# Designing a minibinder for a treble-clef zinc-finger domain

How can a small protein hold a surface that mixes backbone hydrogen-bonding groups, greasy side chains and charged loops? Polar groups that give up water need new partners, while hydrophobic groups need a close fit. The target posing this problem is the C-terminal treble-clef zinc-finger domain of an elongation factor G-binding protein from Pseudonocardiaceae.

Target sequence: MAVRRIIPAVQPLDENRIRKSFVNCSKGEAQRLALPAGLAGLDWSEVDFLGWRDPRAAQNAYLVAPYGDEVVGVALRAAAKHRSSVKSSLCAFCGTIHAATDVSLFAARRIGAAGKQGNTVGTYACADLACGLYLRGKRRPAVHNPVDRAPLAERVERMLANVARFLDEVTTNNVG

Starting binder, 64 residues: ELRTFKIFEKNGYYLLFDINENEVEIFESKEKAEKELKEVLEEEGLEIVFESGGPNSFFKARKK

Nothing here was measured: the structures are predictions, and every judgment of binding is inferred from them. Each mutant is made from the best design so far, the incumbent, and compared with it. All substitutions are in the binder.

## The third strand and its neighbors

E23, on the binder's third strand, rests against target K87. What does E23Y do?

Result: It is predicted to impair binding severely, and no reliable pose emerges. Losing a negative charge beside lysine may contribute.

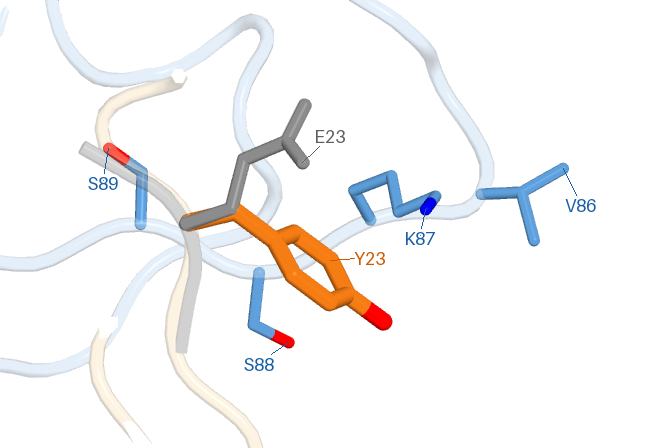
E23Y, laid onto the earlier pose near target K87 and S88, with the old side chain gray, the new one orange and target residues blue. The close-ups each come from a single predicted structure, whose polar contacts are dashed; the text goes by what most predictions agree on, which may be fewer bonds.

Loop residue L2 has no lasting target contact, second-strand F17 touches target L90, and loop residue N20 grazes target Y124. How do L2Y, F17M and N20L fare together?

Result: This mutant scores above the start and becomes the incumbent. L20's backbone hydrogen-bonds to Y124, and binder K10 now meets L90, while Y2 and M17 make no persistent contact. The credit cannot be assigned to one substitution.

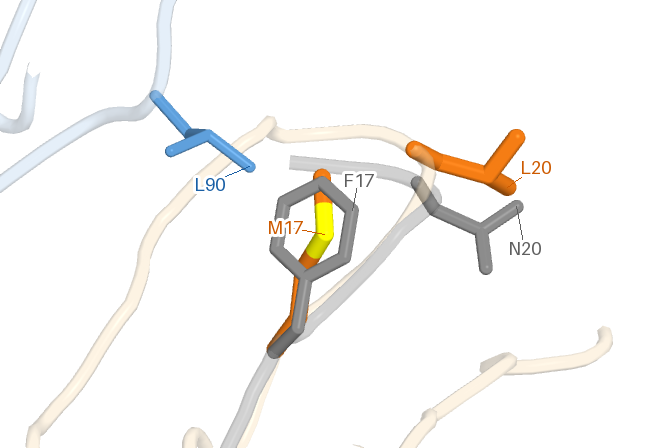
N20L and F17M, with target L90.

Second-strand Y13 touches target P146. On the third strand, N22 hydrogen-bonds to target R83, S89 and L90, and V24 pairs backbones with target S88. What follows from Y13A, N22Y and V24Y?

Result: The combination is far inferior by the score and has no dependable pose. The new rings may crowd the strand pairing, though the effects are not separable.

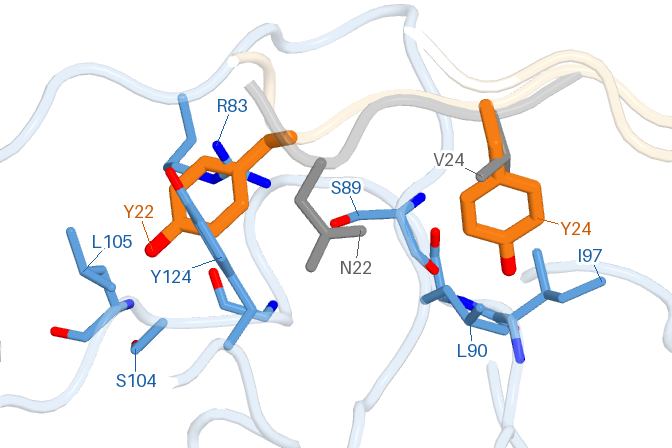
N22Y and V24Y, laid onto the earlier pose near target S89, L90, I97 and Y124.

Further along the third strand, I26 leans on target I97. Does I26V matter?

Result: The substitution is predicted to be harmless, with no clear gain, so I26 stays. Valine only brushes I97 and P146, suggesting that close packing here is dispensable.

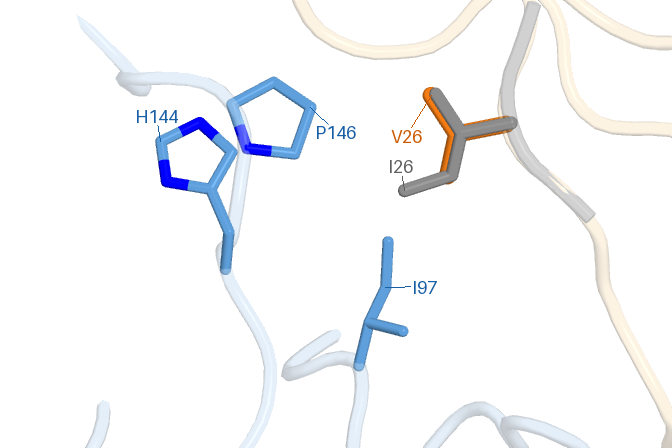
I26V, with target I97, H144 and P146.

## The first strand

Binder K10 lies against target L90 and hydrogen-bonds to the backbone of target G95. What happens with K10Q?

Result: The mutant scores level with the incumbent and is not adopted. Glutamine keeps the G95 bond but leaves L90, while binder N11 and L15 gain contact with target P146 and I97, respectively. The positive charge appears unnecessary.

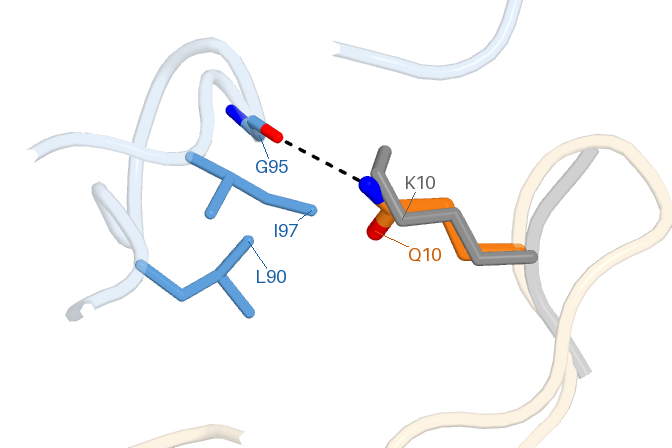
K10Q, with target L90, G95 and I97.

Binder F8 only skims target L90. How does F8L compare?

Result: It scores below the incumbent. Leucine has no stable target contact, and binder K10 also loses L90. The ring may help organize this hydrophobic patch.

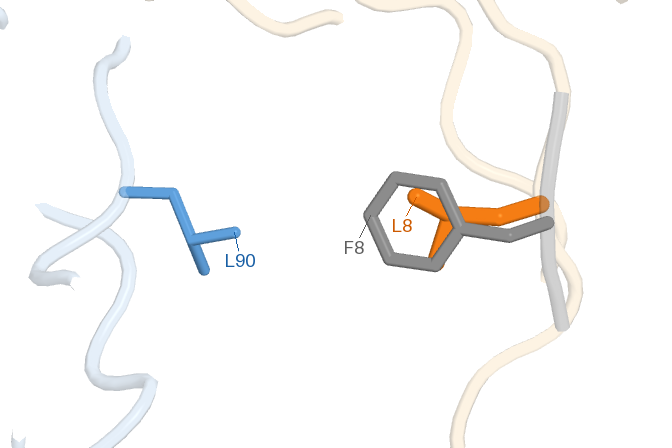
F8L, with target L90.

## Beside the target's strand

Binder N22 hydrogen-bonds through its backbone to target R83 and S89, bonds to the backbone of L90, and touches Y124. What is the effect of N22R?

Result: The substitution is predicted to be harmful. Arginine retains the S89, L90 and Y124 contacts and reaches target A92, but the R83 bond disappears. A long side chain may fit less well here.

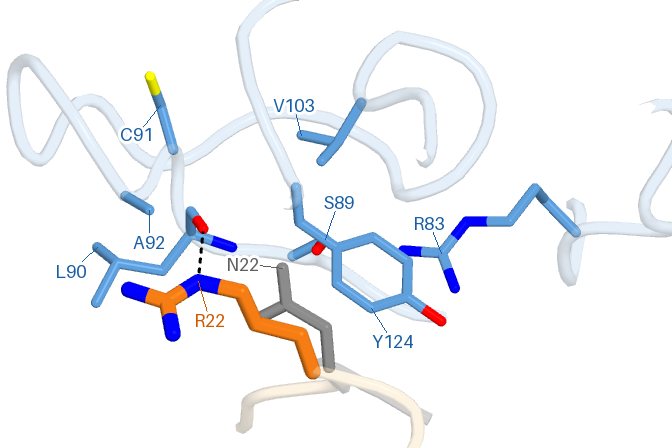
N22R, with target R83, S89, L90, A92 and Y124.

Binder E23 sits against target K87. What about E23W?

Result: Tryptophan is inferior by the score. It still touches K87, which now forms a salt bridge with binder E25, but binder K10 loses target L90. Both aromatics tried here remove an acid, so charge may matter more than added surface.

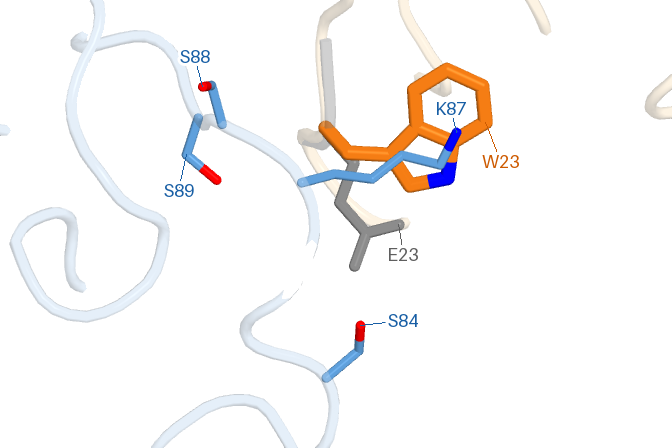
E23W, with target S84, K87 and S88.

## Around target G95, I97 and L90

Binder K10 contacts target L90 and the G95 backbone. How does K10H fare?

Result: Histidine is predicted to improve binding and is carried forward. It keeps the G95 hydrogen bond and nestles against G95 and target I97. Binder L15 also reaches I97, although N22 loses its bond to target R83. A compact polar ring probably combines bonding and packing better than lysine or glutamine.

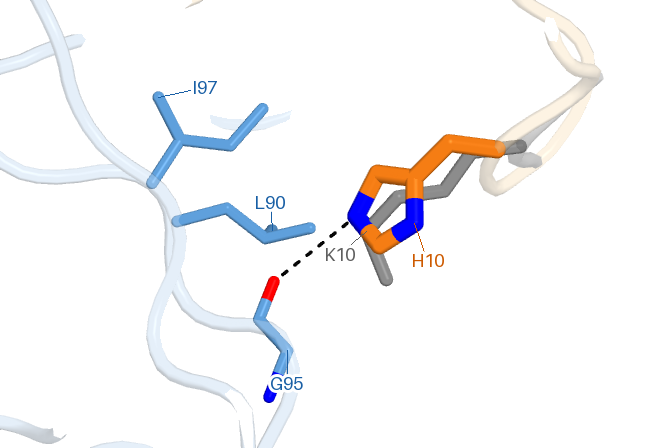
K10H, with target L90, G95 and I97.

Binder H10 engages target G95 and I97, M17 now touches L90, and L20's backbone bonds to Y124. What do H10K, M17F and L20N do together?

Result: These reversions score far below the incumbent. F17 touches L90, but K10 and N20 merely graze their partners, and the salt bridge from binder E21 to target K81 is lost. The missing hydrogen bonds to G95 and Y124 may share the blame.

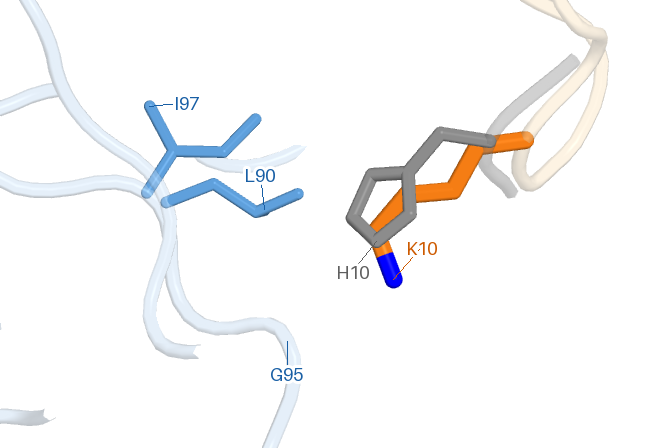
H10K, with target L90, G95 and I97.

Binder F8 now packs against target L90, loop residue N11 against D148, and second-strand L15 against L90 and I97. What comes of F8Y, N11D and L15A?

Result: The set is predicted to be very harmful, leaving no credible pose. Aspartate might repel D148 and alanine removes hydrophobic bulk, but neither is tested alone.

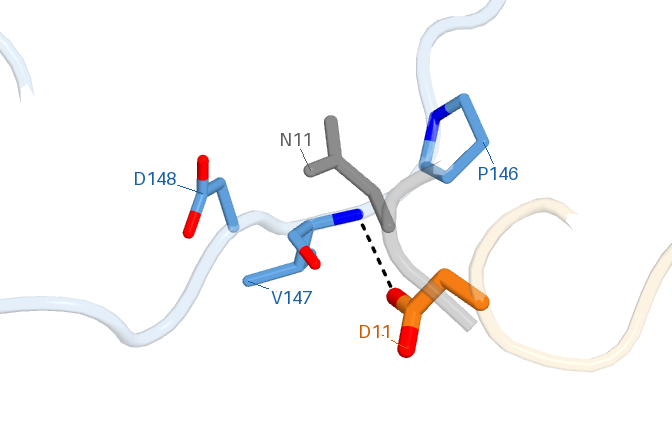
N11D, with target P146, V147 and D148.

## The strand pairing and adjoining loop

In this incumbent, binder N22 hydrogen-bonds to target S89 through both backbone and side chain, bonds to the L90 backbone, and touches Y124. How does N22M compare?

Result: Methionine is far inferior by the score. The backbone bond to S89 and the Y124 contact survive, but the other hydrogen bonds vanish, probably because the amide is gone. Binder M17 also leaves L90.

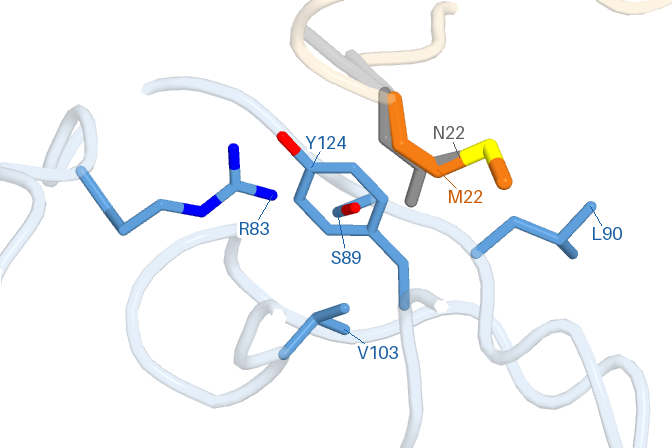
N22M, with target S89, L90 and Y124.

Binder V24 pairs backbones with target S88 and packs against S88 and S89. What does V24Y do alone?

Result: It is predicted to impair binding greatly, and the complex cannot be modelled with confidence. Tyrosine may be too large to let the strands meet.

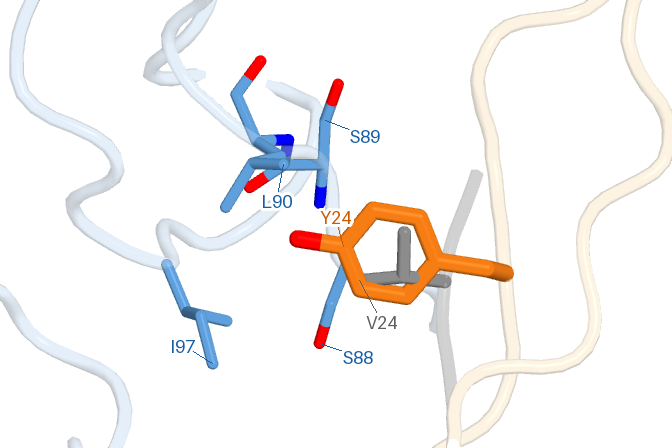
V24Y, with target S88, S89, L90 and I97.

N22Q lengthens the binder amide that bonds to target S89 and L90 by one methylene. What is the outcome?

Result: The mutant scores far below the incumbent. Like methionine, glutamine keeps only the S89 backbone bond and Y124 contact. The amide apparently needs asparagine's reach.

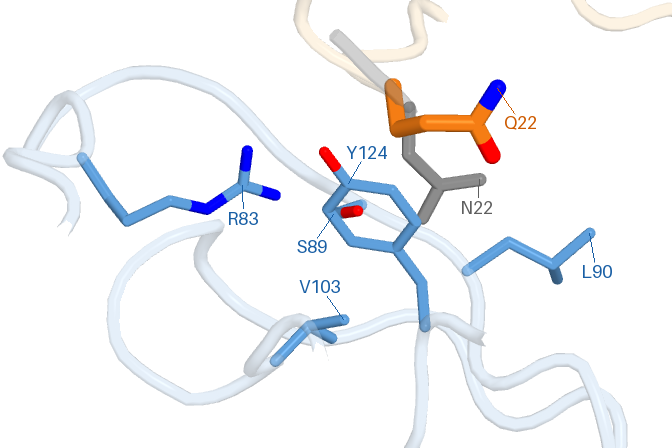
N22Q, with target S89, L90 and Y124.

Binder L20 bonds to target Y124, E21 forms a salt bridge with K81 and a backbone bond to R83, and N22 engages S89 and L90. How do L20I, E21W and N22Y fare?

Result: Together they are predicted to be harmful. I20's backbone bonds to K81 instead, and W21 packs against that lysine. Y22 touches L90 and Y124 and makes backbone bonds to R83 and S89. The new contacts seem not to repay the lost salt bridge and side-chain hydrogen bonds.

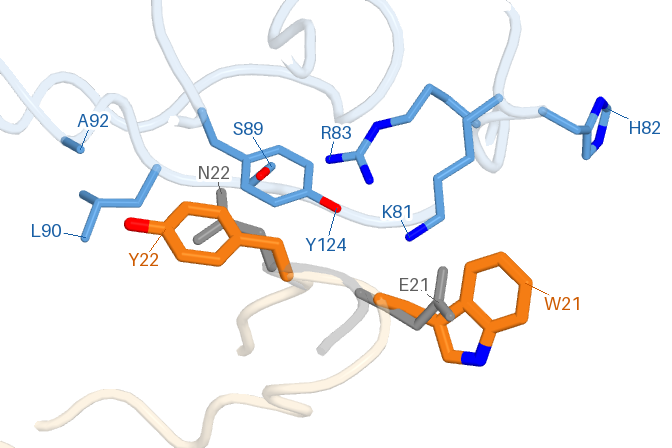
N22Y and E21W, with target K81, R83, S89, L90 and Y124.

## Contacts at target P146, L90 and S88

Binder Y13 rests on target P146. What does Y13K do?

Result: The mutant is superior by the score and becomes the incumbent. Lysine still packs on P146, so the contacts do not explain the gain. Attraction to nearby target D148 is one possibility.

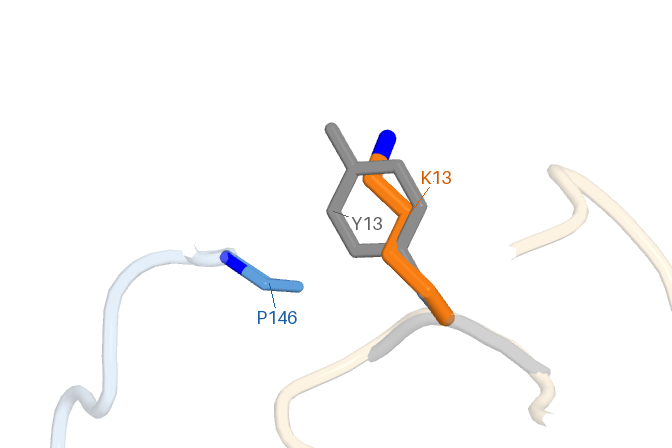
Y13K, with target P146.

F8Y adds a hydroxyl to the binder ring that packs on target L90. How does it compare?

Result: It is predicted to impair binding sharply. Tyrosine scarcely reaches L90, and binder L15 loses that contact. Since leucine also scores below phenylalanine, the site seems to favor a wholly nonpolar ring.

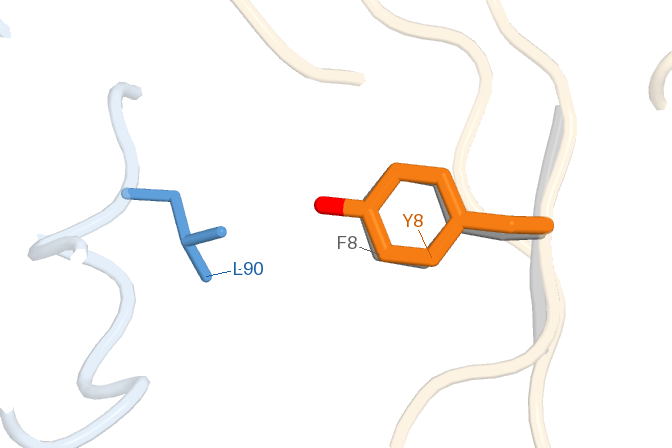
F8Y, with target L90.

Binder V24 lies against target S88 and S89. What follows from V24S?

Result: Serine is far inferior by the score, with no trustworthy pose. Taken with V24Y, this suggests a need for valine's compact hydrophobic shape and preference for strands.

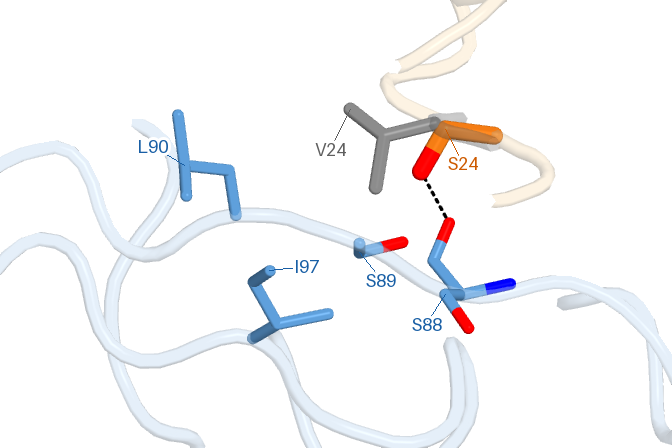
V24S, with target S88, S89, L90 and I97.

## What this target wants

The best design carries L2Y, K10H, Y13K, F17M and N20L. It scores far above the start, with a confidently predicted interface.

Final binder: EYRTFKIFEHNGKYLLMDILENEVEIFESKEKAEKELKEVLEEEGLEIVFESGGPNSFFKARKK

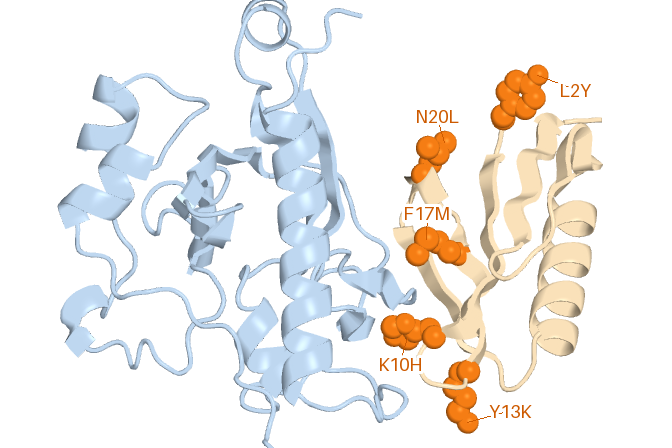
The final complex, with the target pale blue, the binder pale orange and side chains that differ from the start as orange spheres.

The predictions favor a binder strand paired with the target around S88 and S89. It needs N22's short amide for hydrogen bonds to S89 and L90, and the small, branched V24. Acidic E21 and E23 suit the neighboring target lysines, K81 and K87.

Target L90 and I97 are best covered by nonpolar side chains: binder F8, L15 and M17, with isoleucine or valine at 26. Histidine is favored at binder position 10, bonding to target G95 while packing on I97, and lysine at 13, beside target P146. Binder N11 and L20 add loop contacts, though their separate contributions are untested.

The predictions argue against longer side chains at binder position 22, aromatics at 23, tyrosine or serine at 24, and leucine or tyrosine at 8.